Minibinder variants against a MerR family transcriptional regulator

The target is a MerR family DNA-binding transcriptional regulator, possibly a single domain of it. The site is a mostly helical surface where arginines lie among hydrophobic side chains.

Target sequence: MKLRRSPGANGNEMMNTVTTSNNLEDHEITYRIGELSSEFDVTLRTLRFYEDKELLFPKRVGNTRLYSRADRARLKLILLGKRVGLSLQDVKELLSLYDAKGDNRRQLGAAVQKGEQQMSVLVRQRESVEKAIAELNDTLGKLRSLIAEKEK

Starting binder sequence: MKNLKDALEYMRYLVSHPEEIPDPDERFEAEFEAMDIVLKIAKELGIDSDETYEILRQIDREAEEYLKEQ

Co-folded model of the target and the binder:
Amino acid sequence: MKLRRSPGANGNEMMNTVTTSNNLEDHEITYRIGELSSEFDVTLRTLRFYEDKELLFPKRVGNTRLYSRADRARLKLILLGKRVGLSLQDVKELLSLYDAKGDNRRQLGAAVQKGEQQMSVLVRQRESVEKAIAELNDTLGKLRSLIAEKEK
Amino acid sequence: MKNLKDALEYMRYLVSHPEEIPDPDERFEAEFEAMDIVLKIAKELGIDSDETYEILRQIDREAEEYLKEQ
Repeated sequence: MKLRRSPGANGNEMMNTVTTSNNLEDHEITYRIGELSSEFDVTLRTLRFYEDKELLFPKRVGNTRLYSRADRARLKLILLGKRVGLSLQDVKELLSLYDAKGDNRRQLGAAVQKGEQQMSVLVRQRESVEKAIAELNDTLGKLRSLIAEKEK
Repeated sequence: MKNLKDALEYMRYLVSHPEEIPDPDERFEAEFEAMDIVLKIAKELGIDSDETYEILRQIDREAEEYLKEQ
């Protein structure tokens, strides 16, 4: 059974959260375990694994583990990297650009280079698959013709 | 909780009996705490963390089958 979307997915994030965070008590938007698990369709084991690898940094407030808006953004980047075939180390380097405000220009250049390399890999894989499909289709056509000859 | 067997049995019980903690936020927190205990004991025993996560995933699959039969 498919779960409903997490209630933490606010429809108007820009306007309401900025206004609220200007209160004297400095409230930040946070997410619970279930909200991230549901929104991104990841298991609790996956969230715990990324915490163990120091890619997510939830904090405990009372009895509750809370993920920050930065953690949500980190999770988005982790899942993007996984989807396109980047290594965990590559993803960790990308996250360092997001977290630390160091030499962004040099790090951004390296990130672009890694992305372009991965794009080339994916394009070559697509072309290889398209070629294999065409060869299989041609072979199937020949086999079907042979079957038709033997039916006669 | 002093050994891996007991920690895994508790984890198995917890994921197989969601009715024990009806509030999902509390239940997920309890699952994380149980995982923390398993991971800590496994690390002390020298078990590779990837292997430990595979064991945890297998517990999930077993619990899903159990709950479908309920």

The binder is a 70-residue minibinder that initially meets the site with its second and third helices. Each candidate is made from the current lead, the best design so far, and compared with it. All structures and outcomes here are computed predictions, and none has been checked by experiment.

The first candidate carries Arg57Phe in helix 3, and its predicted binding improves on the starting design. Arg57 has no steady contact with the target, whereas the phenylalanine rests against target Arg45 and Phe49. A ring probably suits this spot because it covers nonpolar surface and removes a positive charge near an arginine. Binder Met11 also reaches target Arg45, and binder Tyr53 and Asp60 gain hydrogen bonds to target Asp52 and Thr43, respectively. This candidate becomes the current lead.

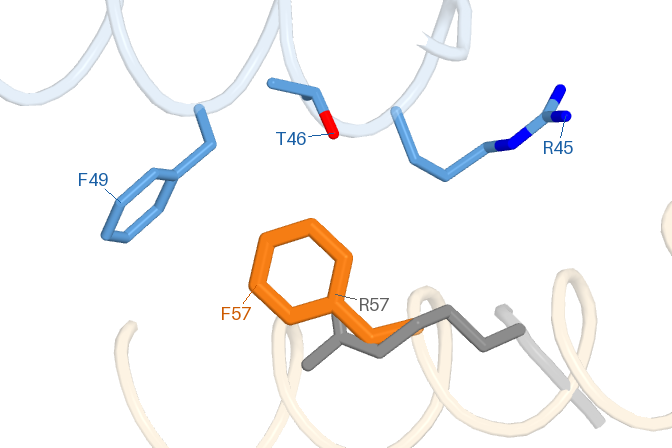
Arg57Phe, with the old side chain in gray, the new one in orange, and target Arg45, Thr46 and Phe49 in blue. Throughout, dashed lines are the polar contacts of just the one model drawn; the description keeps to bonds found in a majority of the models.

The variant combining Glu31Tyr and Phe57Gln is predicted to bind the target far worse. In the current lead, Glu31 in helix 2 touches target Leu44 and forms a salt bridge with Arg45. The variant gives up both that charge and the ring at position 57, but it cannot be placed reliably on the target, and the two effects cannot be separated. Neither mutation is kept.

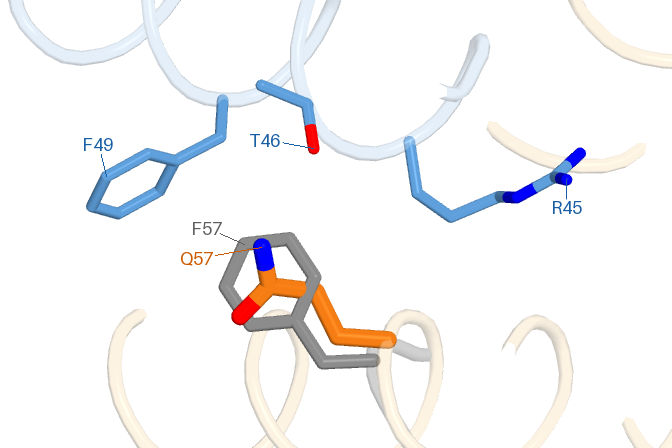
Phe57Gln near target Arg45, Thr46 and Phe49, with the variant laid onto the earlier design's pose.

Following Met35Trp in helix 2, the modelled complex is far less stable. Met35 lies against target Leu44, Arg45 and Arg48, in the middle of the interface. No trustworthy arrangement emerges with tryptophan, whose rigid rings may be too large for a space that flexible methionine can fit. Met35 stays.

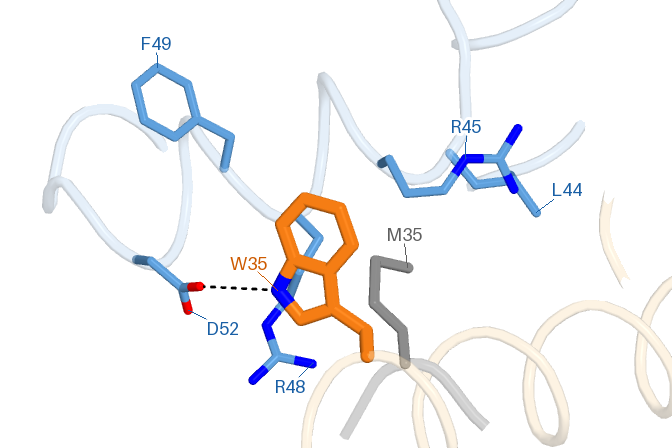
Met35Trp with target Leu44, Arg45, Arg48, Phe49 and Asp52.

Were the binder to take on Met11Tyr, the expected result would be a large loss of binding. Met11 reaches from helix 1 to target Arg45. The variant's placement is too uncertain to assign new contacts, although crowding by the stiffer, bulkier ring is a plausible cause. The current lead is unchanged.

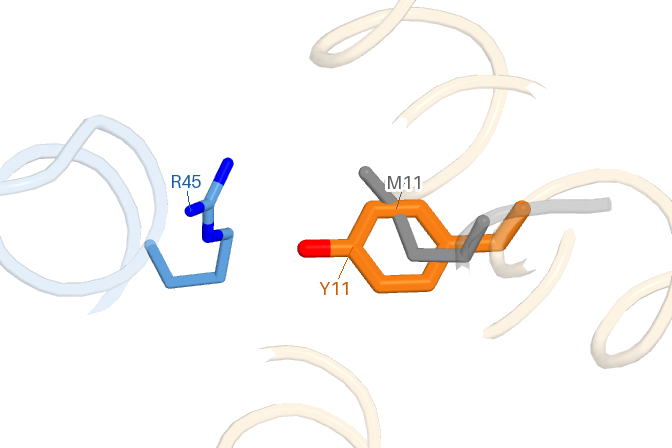
Met11Tyr beside target Arg45.

With Asp25Glu in helix 2, predicted binding is about level with the current lead. Both acids form a salt bridge with target Arg32, and the longer glutamate also leans against it. That extra contact seems to add little once the charges are paired, and Asp25 is retained.

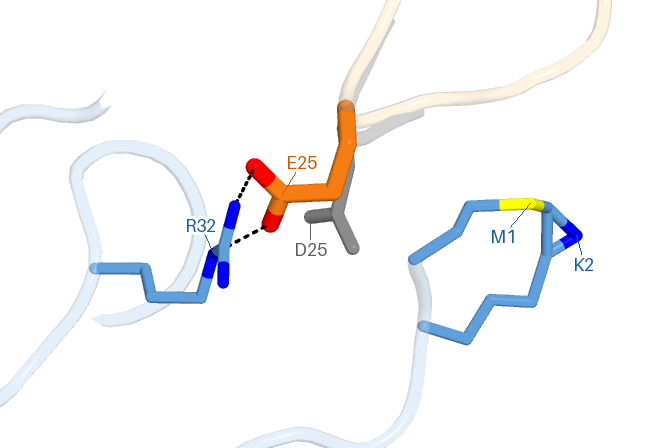
Asp25Glu with target Met1, Lys2 and Arg32.

The Phe28Ile variant is predicted to bind the target better. Phe28, in helix 2, covers target Ile33, Gly34 and Leu44, while isoleucine touches Ile33 and Leu44. The contacts alone do not explain the gain, though a compact, branched side chain may sit more comfortably on this hydrophobic patch. The candidate becomes the current lead, carrying Ile28 and Phe57.

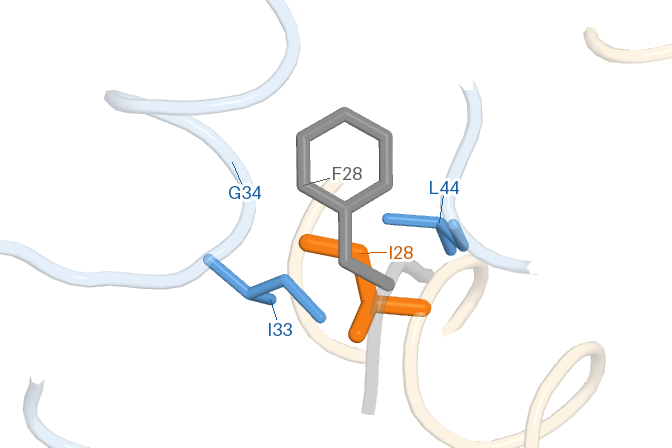
Phe28Ile against target Ile33, Gly34 and Leu44.

After Asp50Glu in helix 3, the computed complex is about equally stable. The salt bridge to target Lys53 persists, and glutamate adds some packing against the same lysine. As at position 25, the length of the acid appears to matter little. The mutation is not carried forward.

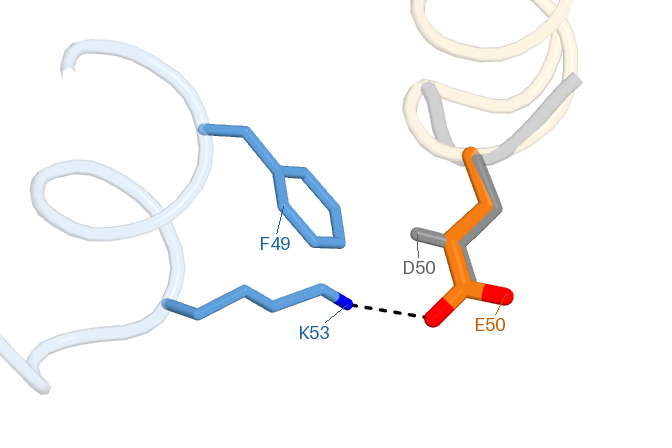
Asp50Glu near target Phe49 and Lys53.

Taking on Met11Phe and Phe57Asn together would bring a large loss of predicted binding. Phe11 touches target Arg45 as methionine does. In the current lead Phe57 spans target Arg45, Thr46 and Phe49, but the small, polar asparagine reaches only Arg45. Despite some new packing elsewhere, binder Glu31 and Leu56 come away from target Leu44 and Arg45, respectively, and binder Asp60 loses its hydrogen bond to target Thr43. Removing the ring at 57 may contribute, but neither mutation is tested alone, and both are dropped.

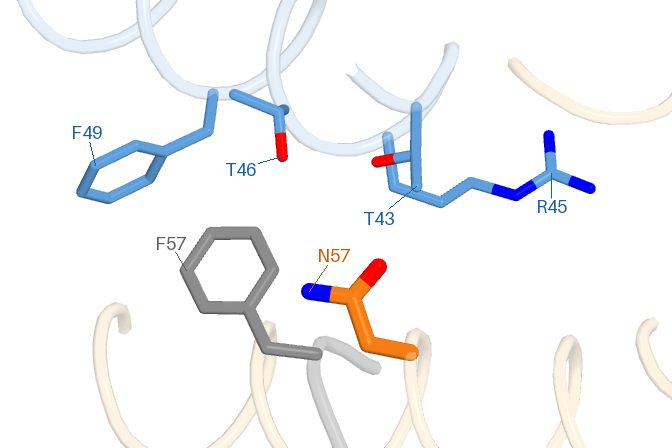
Phe57Asn with target Thr43, Arg45, Thr46 and Phe49.

For Glu31Phe, the prediction is binding far weaker than the current lead's. Glutamate touches target Leu44 and pairs with Arg45, whereas phenylalanine cannot form a salt bridge, and the variant settles into no dependable position. This suggests that the earlier tyrosine here could have been damaging by itself. Glu31 stays.

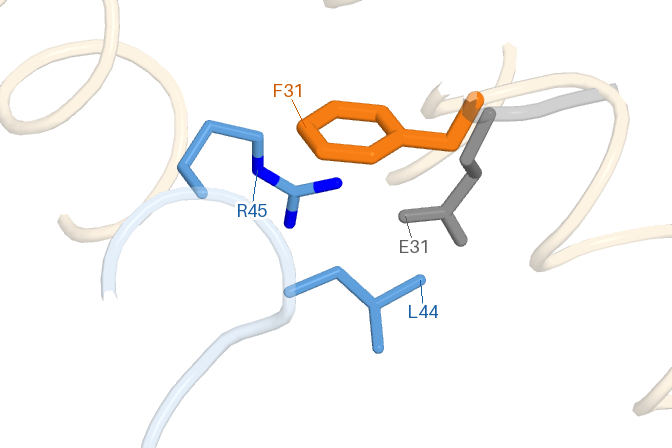
Glu31Phe near target Leu44 and Arg45, with the variant superimposed on the earlier design's pose.

The variant with Ile28Val and Phe32Glu, both in helix 2, is predicted to bind better. Valine keeps the contact with target Leu44 and exchanges Ile33 for Gly34. Phe32 lies against target Ile33, Arg48 and Arg65; glutamate still touches Ile33 and forms salt bridges with those arginines, which plausibly makes it the better match. Binder Ser49 replaces Tyr53 as the hydrogen-bond partner of target Asp52, and binder Asp50 comes close to that like charge. This comparison alone cannot divide the credit, and both mutations enter the current lead.

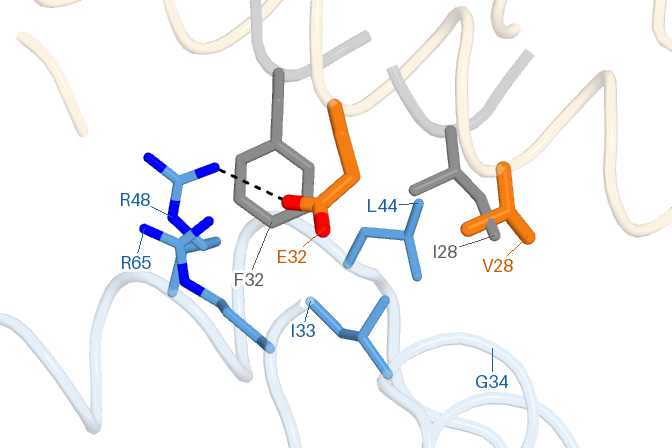
Phe32Glu and Ile28Val with target Ile33, Gly34, Leu44, Arg48 and Arg65.

Following Tyr53Ile in helix 3, the modelled complex is much less stable. Tyr53 hydrogen bonds to the backbone of target Arg48 and lies across Arg48, Phe49 and Asp52. Isoleucine retains only the Phe49 contact, and the bond from binder Ser49 to target Asp52 also disappears. The position seems to need tyrosine's reach, its hydroxyl or both, and Tyr53 is kept.

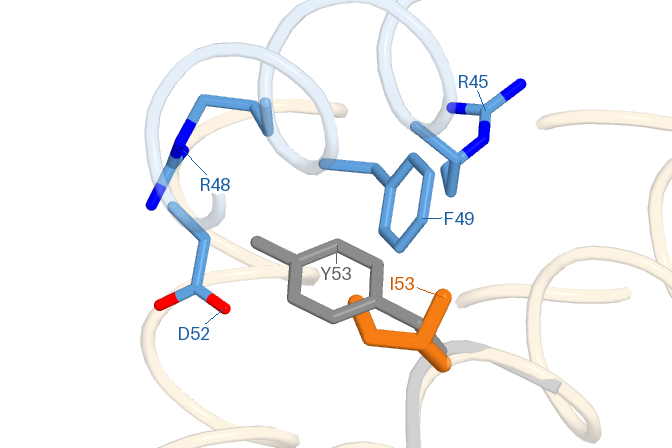
Tyr53Ile with target Arg45, Arg48, Phe49 and Asp52.

Were the binder to adopt Glu32Lys, predicted binding would fall sharply. Lysine touches target Arg48, but the salt bridges to Arg48 and Arg65 and the Ile33 contact are gone. The binder shifts, probably through charge repulsion: its Glu31 and Met35 leave target Leu44, while its Pro24 moves onto target Gly34 and Leu44. The current lead keeps Glu32.

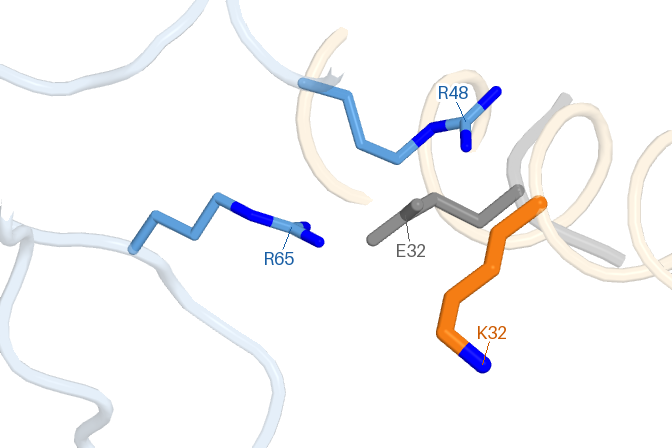
Glu32Lys near target Arg48 and Arg65, with the old binder laid onto the new pose.

With Val15Ser in helix 1 and Asp50Arg in helix 3, computed binding is greatly weakened. Val15 only grazes target Arg45, and serine forms a hydrogen bond to it; binder Asp60 gains packing on that arginine while Met11 loses it. Arg50 lies against target Phe49, giving up aspartate's salt bridge to target Lys53 along with its unfavorable closeness to Asp52. A positive charge near the lysine may be costly, but either mutation could be responsible. Neither is kept.

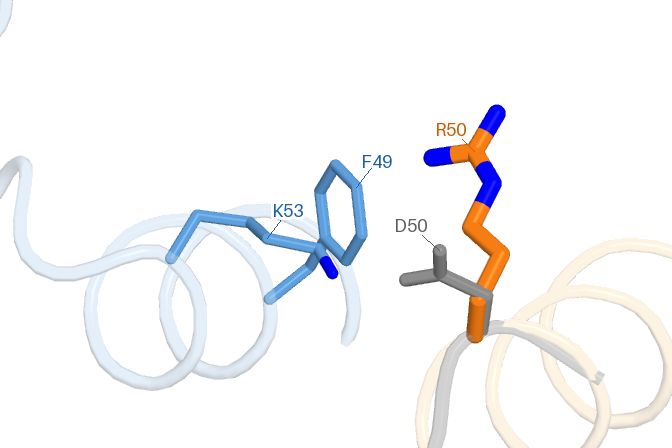
Asp50Arg near target Phe49 and Lys53, with the old binder laid onto the new pose.

The Glu31Trp variant is expected to bind far worse. Tryptophan rests on target Arg45 but loses glutamate's salt bridge and its contact with target Leu44. Nearby packing rearranges too, with binder Met35 leaving that leucine and binder Pro24 arriving on it. Together with the tyrosine and phenylalanine candidates, this suggests that position 31 has little room for an aromatic ring. The mutation is dropped.

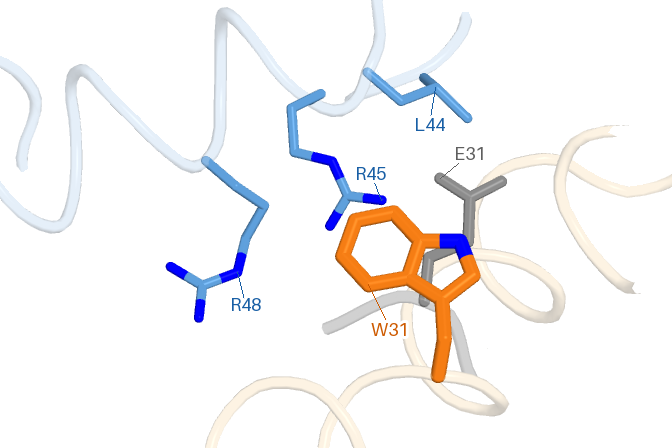
Glu31Trp with target Leu44, Arg45 and Arg48, the old binder superimposed on the new pose.

Following Val28Ile, the predicted complex is about as stable as before. Either side chain touches target Gly34 and Leu44, and Val28 stays. Because this candidate restores isoleucine while keeping Glu32, it indicates that Phe32Glu supplies most of the gain from the earlier pair of mutations.

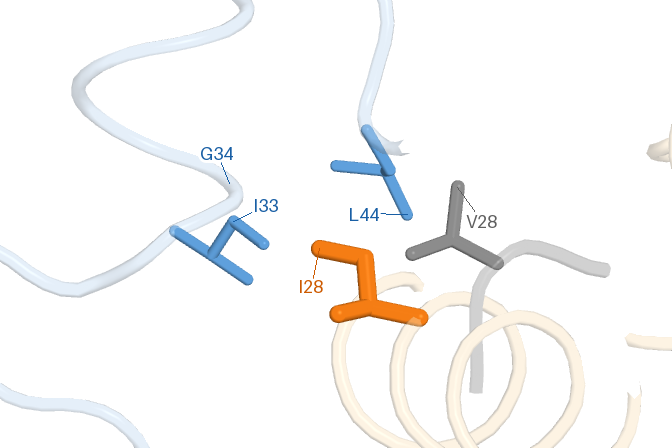
Val28Ile against target Ile33, Gly34 and Leu44.

Were the binder to take on Glu31Gln, essentially no change in binding would be expected. Glutamine keeps the contact with target Leu44 and replaces the salt bridge to Arg45 with a hydrogen bond. The aromatic variants therefore probably suffer from their bulk or the missing polar contact, more than from lost charge. The current lead retains Glu31.

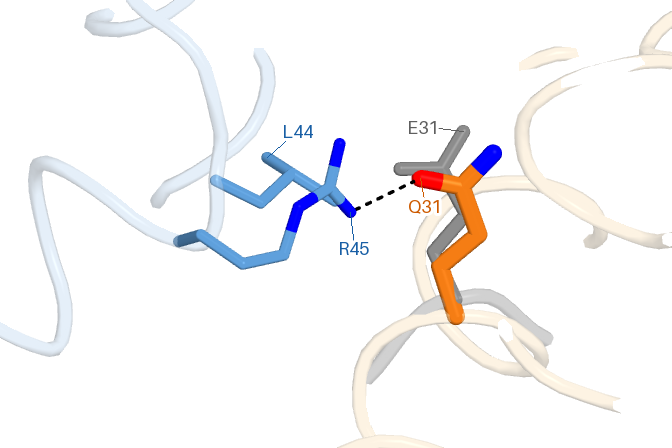
Glu31Gln beside target Leu44 and Arg45.

For Tyr53Val, predicted binding falls far below that of the current lead. Like isoleucine, valine touches only target Phe49, losing the backbone hydrogen bond to Arg48 and the packing against Arg48 and Asp52. Binder Ser49 again loses its bond to target Asp52. A short, branched side chain apparently cannot span this surface, so Tyr53 stays.

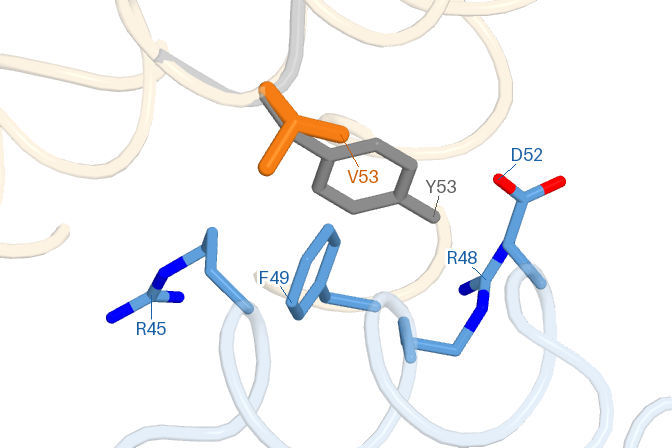
Tyr53Val with target Arg45, Arg48, Phe49 and Asp52.

The Ser49Thr variant, altered in helix 3, is predicted to bind about as well. Serine hydrogen bonds to target Asp52, whereas threonine only brushes it. Binder Tyr53 takes up a hydrogen bond to that aspartate and binder Asp50 is no longer close to it, which may offset the loss. The mutation is not carried forward.

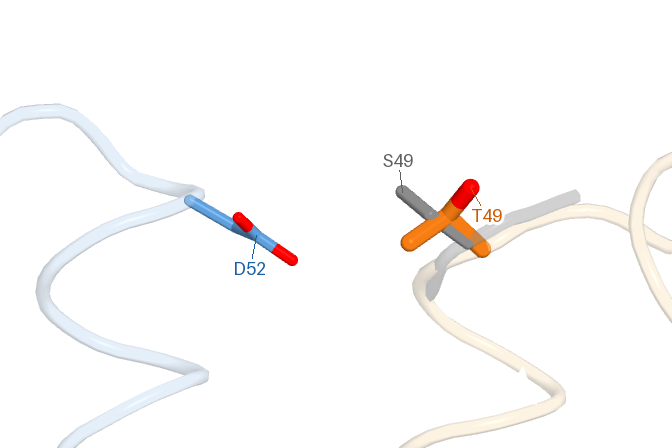
Ser49Thr beside target Asp52.

The best design overall is the candidate that introduces Ile28Val and Phe32Glu, which differs from the start by Phe28Val, Phe32Glu and Arg57Phe. Its predicted binding is far better than the starting design's, and its interface is modelled with confidence.

Final binder sequence: MKNLKDALEYMRYLVSHPEEIPDPDERVEAEEEAMDIVLKIAKELGIDSDETYEILFQIDREAEEYLKEQ

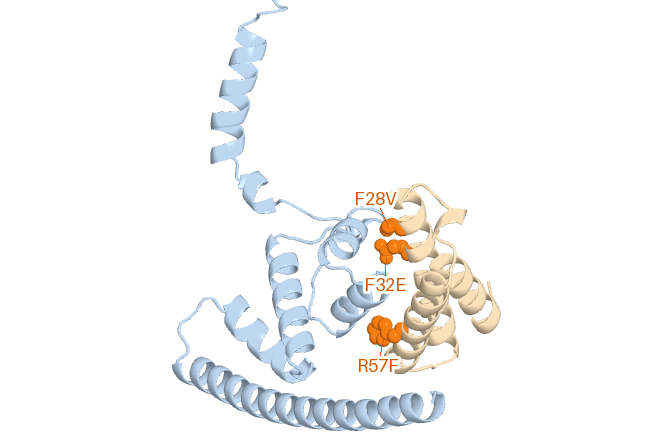
The whole final complex, with the target in pale blue, the binder in pale orange and the side chains that differ from the start as orange spheres.

The predictions favor a binder that meets this target's arginines with acids and covers the nonpolar surface between them. On helix 2, Glu32 pairs with target Arg48 and Arg65, and binder Asp36 also pairs with Arg48. Position 28 does best with valine or isoleucine against target Leu44. Position 31 suits a slender polar side chain, glutamate or glutamine, that reaches target Arg45. Flexible methionines at binder positions 35 and 11 pack around the same arginine.

On helix 3 the predictions favor aromatic rings, with Tyr53 bonding to the backbone of target Arg48, and binder Phe57 covering target Arg45, Thr46 and Phe49. Binder Leu56 and Asp60 complete the contacts with target Arg45, and either acid at position 50 pairs with target Lys53. Conservative changes at binder positions 25, 49 and 50 make little predicted difference. The changes to avoid in the binder are a positive charge at 32, aromatic rings at 31, tryptophan at 35, tyrosine at 11 and short, branched side chains at 53. Polar amides at 57, phenylalanine at 11, serine at 15 and arginine at 50 are also suspect, although they appear only in paired mutations.